Target, a bacterial HTH cro/C1-type domain-containing protein: MKSLPNIHPGEVLLEEFIVPLGISQNALARATGVPPRRINEIVLGKRSVTADTAVRLAAALGTSERFWLGLQADYDLEEAHRALGPAVDRIARIAA

Starting design, a 70-residue minibinder: MRRRRIKDLAANFARLLRKEDIDEGDLVEMQAAYAYYRAQPKNPREGYYADKIFGQIFETFVARIFRRRR

A model of the two together, with the target as the first chain:
Amino acid sequence: MKSLPNIHPGEVLLEEFIVPLGISQNALARATGVPPRRINEIVLGKRSVTADTAVRLAAALGTSERFWLGLQADYDLEEAHRALGPAVDRIARIAA
Amino acid sequence: MRRRRIKDLAANFARLLRKEDIDEGDLVEMQAAYAYYRAQPKNPREGYYADKIFGQIFETFVARIFRRRR
């Protein structure tokens, strides 16, 4: 676990795609066929990247679909570890 | 060569994230750039951020290579 702020896929979307490409969030929303609010909430870290959004982002931006889902999974696992903390250590392994 | 600083390495990551036809040479270049970036003084979050992005880019590149060989 790190005490550093977690890395939401929205930060990567903004900093590595939207900003360098010089496009607006509305333009990305139009290209992907999703409501602009969805893009904005993802960029702000308020909304998860679903499989549907990952497919659309991959098509529009030229990445793999798993790039977005992998970033989301990393985020979710880190959040879960932070919330559970030491409690994870008390979970007994089920006997094989 | 010495002009390829941290900001140039970040730009290389961004370029490769958007490159549709990544080849093995691109991967070798990126791994070398990533190794150089990791060796430089930087704030801890910049390293953490780069690690997450590099991990996903590398997995993406490997998957594309195997898919193309089908």
């Amino acid at each position: 676990m790190k005490s550093l702020p977690n890395i939401h896929p929205g930060e990567v979307l903004l900093e590595e795609f939207i900003v360098p490409l010089g496009i607006s969030q509305n333009a990305l929303a139009r290209a992907t066929g999703v409501p602009p609010r969805r893009i904005n909430e993802i960029v702000l870290g308020k909304r998860s990247v679903t499989a549907d959004t990952a497919v659309r982002l991959a098509a529009a931006l030229g990445t793999s679909e798993r790039f977005w889902l992998g970033l989301q999974a990393d985020y979710d696992l880190e959040e879960a570890h932070r919330a559970l903390g030491p409690a994870v250590d008390r979970i007994a392994r089920i006997a094989a | 060569m010495r002009r390829r600083r941290i900001k140039d390495l970040a730009a290389n990551f961004a370029r490769l994230l958007r490159k549709e036809d990544i080849d093995e040479g691109d991967l070798v270049e990126m791994q070398a750039a990533y190794a150089y970036y990791r060796a430089q003084p930087k704030n801890p979050r910049e390293g953490y951020y780069a690690d997450k992005i590099f991990g996903q880019i590398f997995e993406t590149f490997v998957a594309r290579i195997f898919r193309r060989r089908r």

The target site ran from an N-terminal loop (Leu4 to Ile7), along a helical stretch with acidic and hydrophobic side chains (Glu11 to Leu21), to a second loop (Gly62 to Ser64) and the helix carrying Phe67 and Asp74. The binder met it with helices 1 and 3. All structures and binding effects here were predicted, not measured. Each candidate was built from, and compared with, the parent sequence, meaning the best design up to that point.

The first candidate paired L17I with I57M, and the thing to know is that it left the predicted interaction about the same. In helix 1, Ile17 kept the leucine's contacts with target Phe17 and Phe67 and added Thr63. In helix 3, Met57 only grazed target Phe67, as the isoleucine had. Both swaps preserved hydrophobic character, which probably explains the tie. Neither was kept.

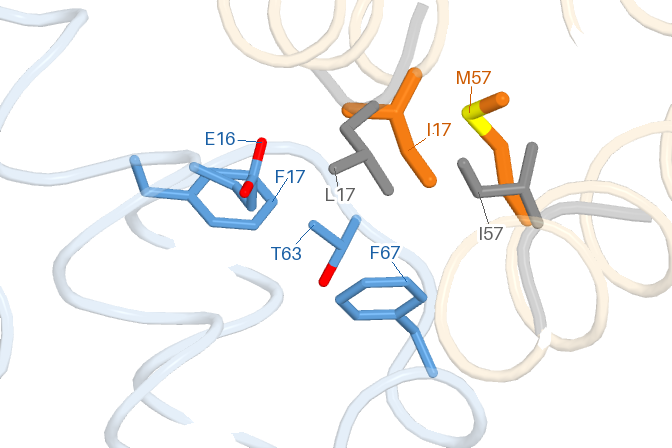
L17I and I57M near target Phe17, Thr63 and Phe67, with old side chains gray, new ones orange and target residues blue. Here and below, any dashes link polar atoms that lie close in one sampled model; only those that persist from model to model count as bonds in the text.

The effect of D8S with L9I on predicted binding was positive, and both entered the parent sequence. Neither Asp8 nor Ser8, in the loop before helix 1, held a lasting contact, while Ile9 brushed target Glu16, which the leucine had not. Removing a negative charge near that glutamate may have helped, but the contacts explained little.

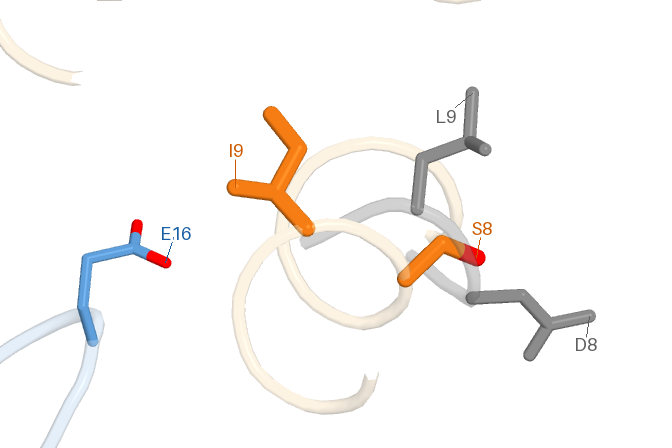
D8S and L9I near target Glu16, with the old binder laid onto the new pose.

With L17R and R45K, the complex was predicted to be far less stable, and the binder could not be placed reliably. In the parent sequence, Leu17 rested against target Thr63. Arg45, in helix 3, lay against target Pro5, hydrogen-bonded to the backbone of Pro5 and Asn6, and formed a salt bridge with Glu11. Either a new charge at 17 or the loss of that network could have been responsible. Both swaps were dropped.

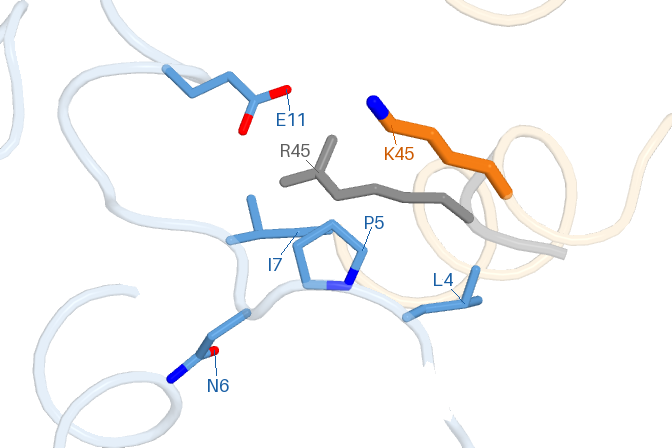
R45K beside target Pro5, Asn6 and Glu11.

The comment on R2H with R45K was that the pair seemed to hurt modelled binding, so it was discarded. Binder position 2 had no stable contact either way. Lys45 kept the salt bridge to target Glu11 but lost the interactions with Pro5 and Asn6. Charge alone was apparently insufficient: arginine's branched guanidinium group can bridge several acceptors more readily than lysine's single amine.

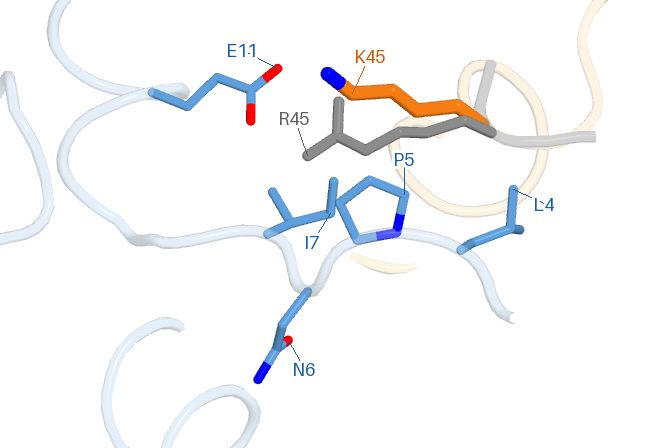
R45K against the target's Leu4 to Ile7 loop and Glu11.

Benchmarked against the parent sequence, A10S with R45I placed far lower for predicted binding and was set aside. No dependable pose emerged. Ala10 in helix 1 had touched target Glu16 and Pro20, with a backbone hydrogen bond to Glu16. Serine could in principle keep that bond, whereas isoleucine can supply neither the charge nor the side-chain hydrogen bonds of Arg45, making it the likelier cause.

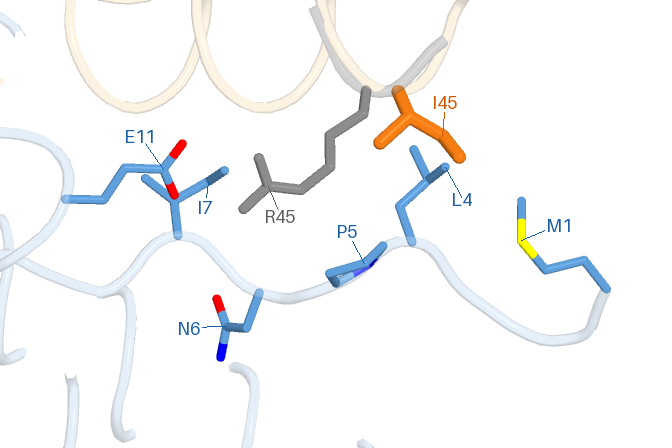
R45I near target Pro5, Asn6 and Glu11, with the variant laid onto the earlier design's pose.

The flag on R2E, K52Y and I53V was a large predicted affinity loss, and none was adopted. The binder's position became uncertain. In helix 3, Lys52 had leaned on target Ile7, and Ile53 on Val12 and Glu16, while Arg2 in its loop had no regular partner. Losing positive charge against an acidic site may have mattered, though no swap could be singled out.

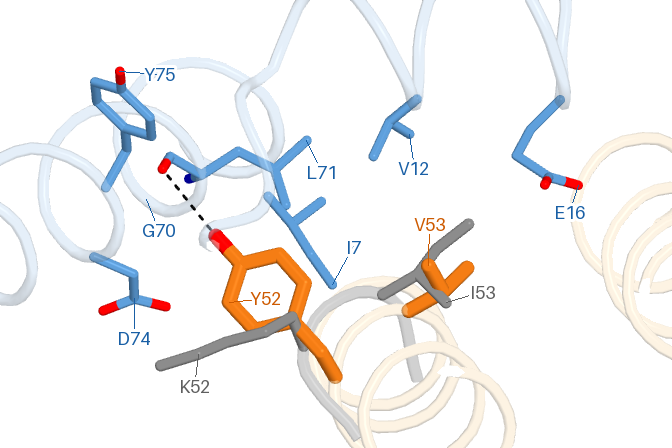
K52Y and I53V among target Ile7, Val12, Glu16 and Asp74.

Combining A10P, Y48R and Q56L greatly weakened the predicted interaction and left no trustworthy pose, so the parent sequence stayed. Proline lacks the backbone NH that Ala10 probably offered to target Glu16. In helix 3, Tyr48 had covered target Leu4 and Ile7, and Gln56 had lain against Phe67, Gly70 and Leu71 while hydrogen-bonding to Asp74, a bond leucine cannot make. Any of these could have contributed.

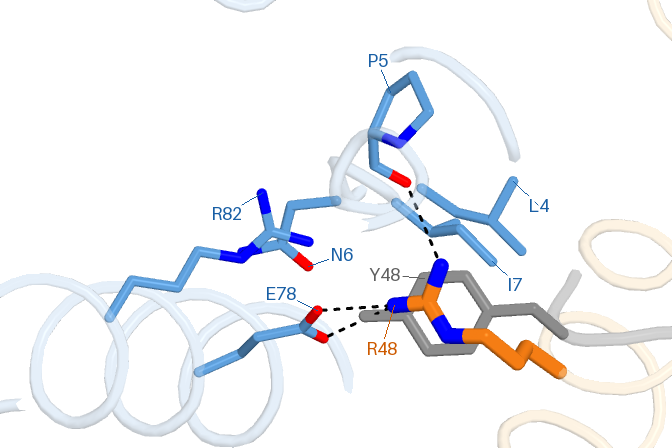
Y48R near target Leu4, Ile7 and Glu78.

I9N with Y48F had a strongly negative effect on computed binding and was rejected. The complex was too uncertain to show new contacts. Ile9 had only skimmed target Glu16, and phenylalanine retained the ring that Tyr48 set against target Leu4 and Ile7. The old contacts did not account for so large a drop, although asparagine might have unsettled helix 1.

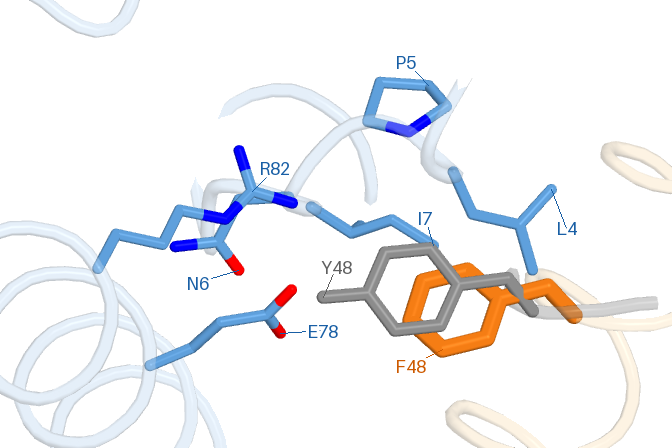
Y48F near target Leu4, Asn6 and Ile7.

Given R18K and Y49Q, the complex was expected to be less stable, and both were left behind. Its geometry was unresolved. Arg18 in helix 1 had been in marginal contact with target Leu21 and Leu61. Tyr49 in helix 3 had much more to lose, since it nestled among target Ile7, Glu11, Val12 and Glu16 and hydrogen-bonded to Glu16. Glutamine presumably could not replace that broad ring.

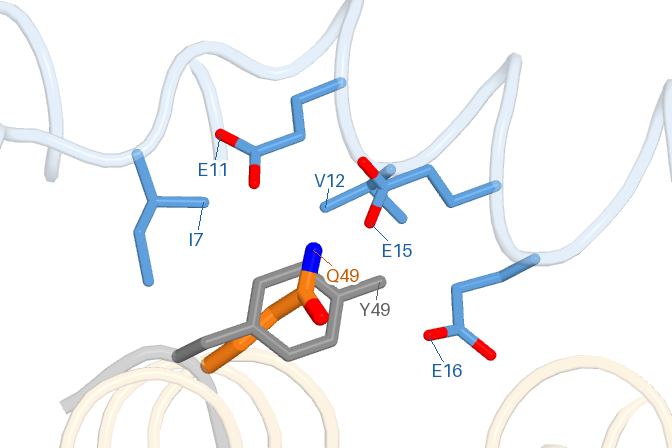
Y49Q among target Ile7, Glu11, Val12 and Glu16.

Y48L with Y49L seemed to hurt predicted binding and was not retained. Again there was no reliable placement. Leucines preserved hydrophobic character, but gave up the ring at 48 that met target Leu4 and Ile7, and both the ring and the hydroxyl at 49. A nonpolar side chain probably suited the partly acidic surroundings of position 49 less well.

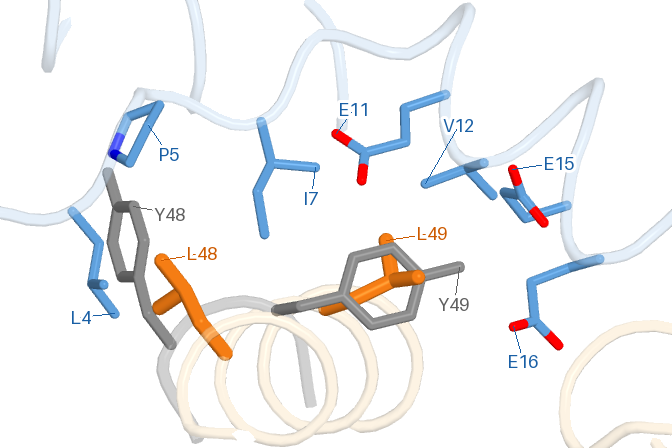
Y48L and Y49L near target Leu4, Ile7, Val12 and Glu16.

The candidate with A11L and K52R came out higher for predicted binding and became the parent sequence. Ala11 in helix 1 had made no persistent contact, whereas Leu11 reached the hydrophobic target residues Pro20 and Leu21. Arg52 kept the lysine's contact with target Ile7, added hydrogen bonds to Asn6 and the Ile7 backbone, and met Asp74. Both swaps plausibly contributed.

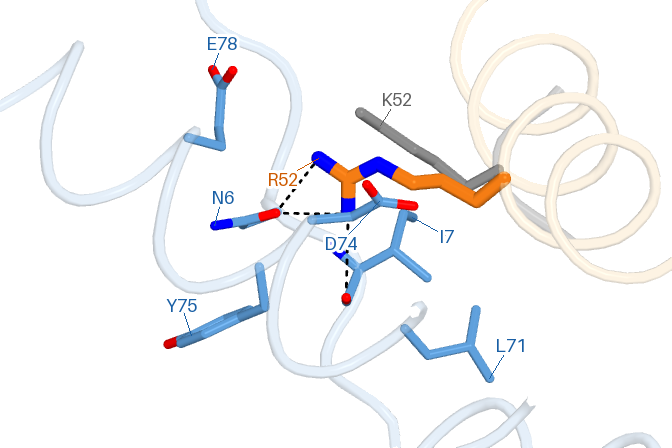
K52R near target Asn6, Ile7 and Asp74.

M30G, R38L and Y49R were flagged for a large predicted affinity loss and abandoned. No credible pose was obtained. Met30 and Arg38, in helix 2, had no consistent contact with the target, though glycine could have loosened that helix. The swap at 49 removed the tyrosine that touched target Ile7, Glu11 and Glu16 and hydrogen-bonded to Glu16.

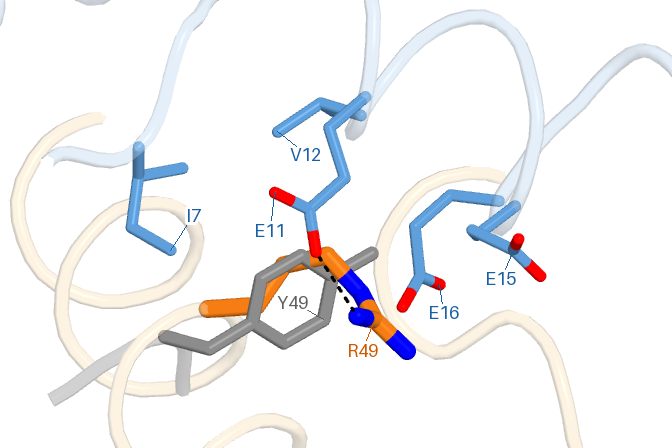
Y49R near target Ile7, Glu11 and Glu16.

Together, I6G, A14V and I53V strengthened the modelled interaction, and all were carried forward. Loop position 6 had no settled contact before or after. In helix 1, Val14 sat against target Gly62, which alanine had scarcely reached. Val53 kept target Val12 but gave up Glu16 and Phe67. A better fit at 14 was a possible cause, and valine at 53 was evidently tolerable in this setting.

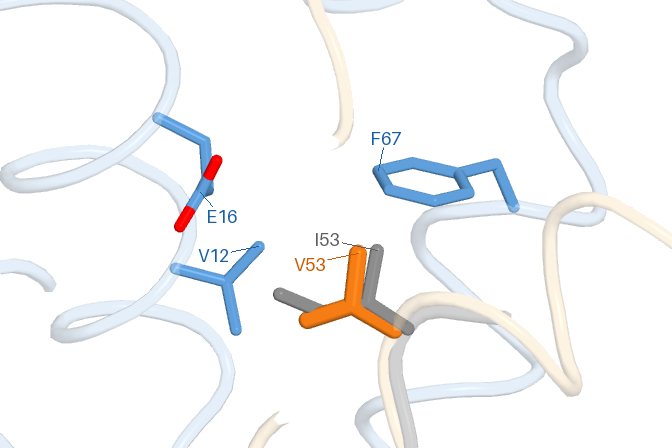
I53V near target Val12, Glu16 and Phe67.

The effect of Y48A, I57L and T60D, all in helix 3, on predicted binding was positive, and they joined the parent sequence. Ala48 lost the tyrosine's contacts with target Leu4 and Asn6, including a hydrogen bond to Asn6, and only grazed Ile7. Leu57 turned a faint contact with target Phe67 into a firm one, and Asp60 preserved the threonine's hydrogen bond to target Ser64. Binder Val14 gained target Phe17 and Thr63, while binder Leu11 lost target Pro20. Closer hydrophobic packing may have outweighed the missing ring.

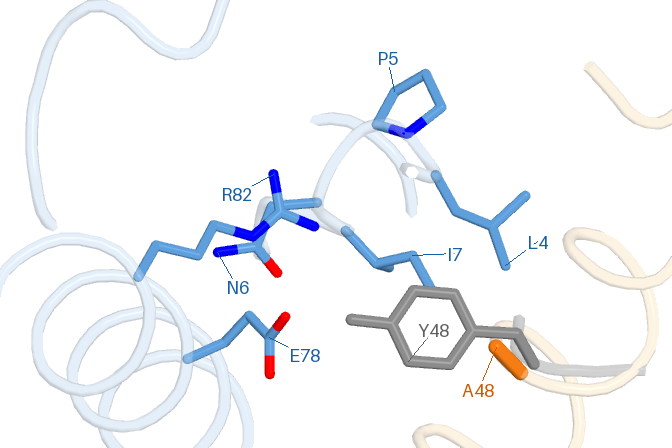
Y48A near target Leu4, Asn6 and Ile7.

With R38L and Y49R, the complex was computed to be far less stable, and neither was taken up. Position 38 remained out of contact. Arg49 touched target Ile7, Val12 and Glu15 and formed salt bridges with Glu11 and Glu16, replacing the tyrosine's hydrogen bond. Binder Ala10, however, lost its backbone bond to target Glu16. Extra packing by binder Leu11 and Val53 apparently did not compensate.

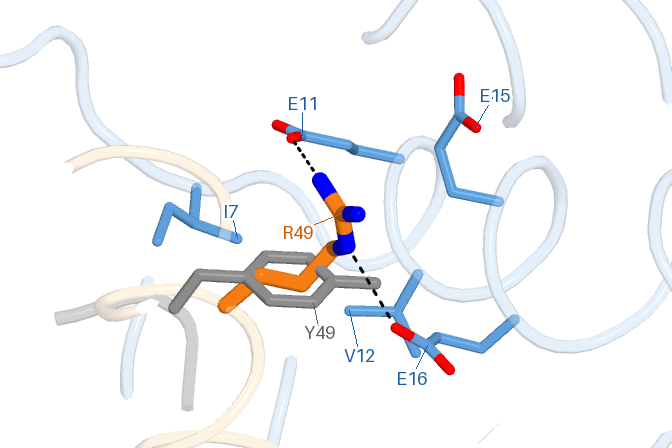
Y49R among target Glu11, Glu15 and Glu16.

R18Q with A50I seemed not to matter for predicted binding, so the parent sequence was unchanged. Gln18, like the arginine, made only glancing contact with target Gly62, and position 50 in helix 3 found no lasting partner as alanine or isoleucine. Both positions appeared peripheral.

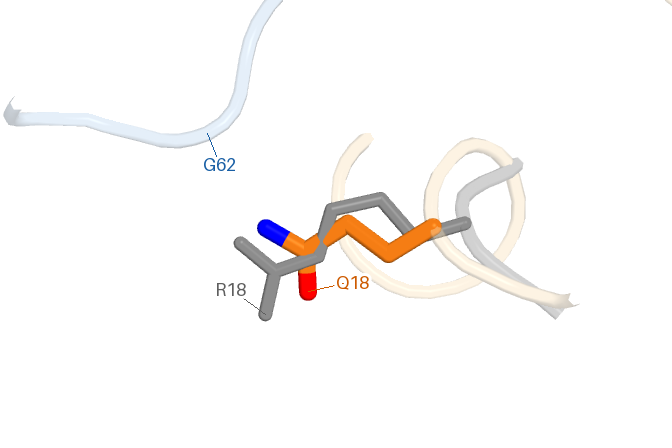
R18Q near target Gly62.

Against the parent sequence, A32Q with Y49R fell lower for predicted binding and was passed over. Position 32 in helix 2 did not engage the target in either form. Arg49 again formed salt bridges with target Glu11 and Glu16. Binder Val53 gained target Phe67, and binder Val14 lost target Thr63. Repeated losses with different accompanying swaps suggested that the tyrosine's shape was worth more than a complementary charge.

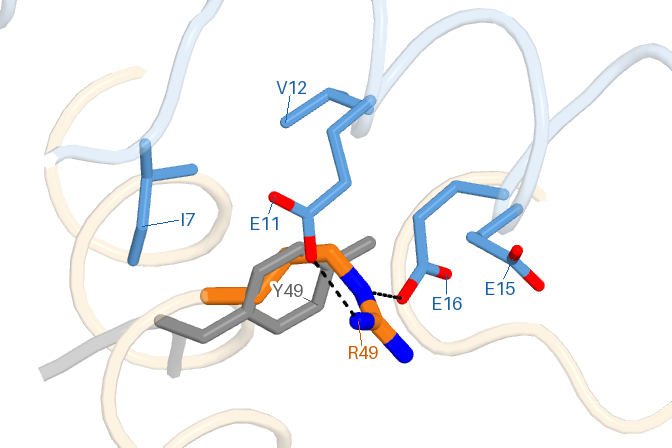
Y49R beside target Glu11, Val12 and Glu16.

The flag on S8N, A48Y and Q56M was a predicted affinity loss, and none was kept. Ser8 had by then come to hydrogen-bond with both the backbone and side chain of target Glu16, whereas Asn8 bonded to it only through its own backbone. Met56 retained target Phe67, Gly70 and Leu71 but lost the bond to Asp74. Tyr48 regained target Leu4, Asn6 and Ile7. Binder Leu11 traded target Phe17 for Pro20, and binder Val14 lost target Thr63. The missing hydrogen bonds offered a plausible explanation.

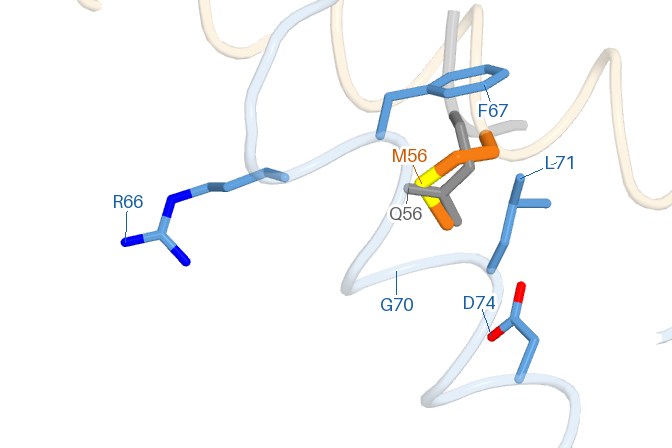
Q56M near target Phe67, Gly70, Leu71 and Asp74.

The best design carried I6G, D8S, L9I, A11L, A14V, Y48A, K52R, I53V, I57L and T60D. It had a confidently modelled interface and was predicted to bind far better than the starting design.

Final sequence: MRRRRGKSIALNFVRLLRKEDIDEGDLVEMQAAYAYYRAQPKNPREGAYADRVFGQLFEDFVARIFRRRR

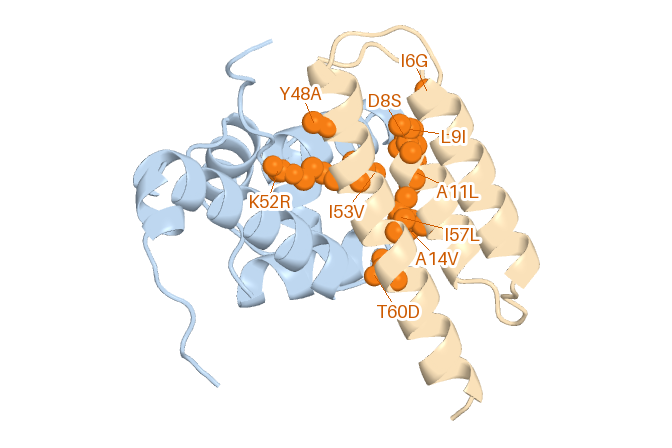
The whole final complex, with the target pale blue, the binder pale orange and side chains that differ from the start as orange spheres.

For this target, the predictions favored a helix 3 with arginines at 45 and 52 to hydrogen-bond with the target's N-terminal loop, Arg45 also pairing with target Glu11. They favored tyrosine at 49, spanning target Ile7, Val12 and Glu16, glutamine at 56 to reach target Asp74, and a hydrogen-bonding side chain at 60 for target Ser64. Around the start of helix 1, binder Ser8 and the backbone of Ile9 and Ala10 held target Glu16. Aliphatic side chains at 11, 14, 53 and 57 covered target Val12, Phe17, Leu21 and Phe67, and position 48 could be as small as alanine.

Because swaps always came in groups, these preferences remained inferences. The predictions argued most consistently against replacing Arg45 or Tyr49, even with residues offering suitable charge, and more tentatively against proline at 10 or a nonpolar side chain at 56.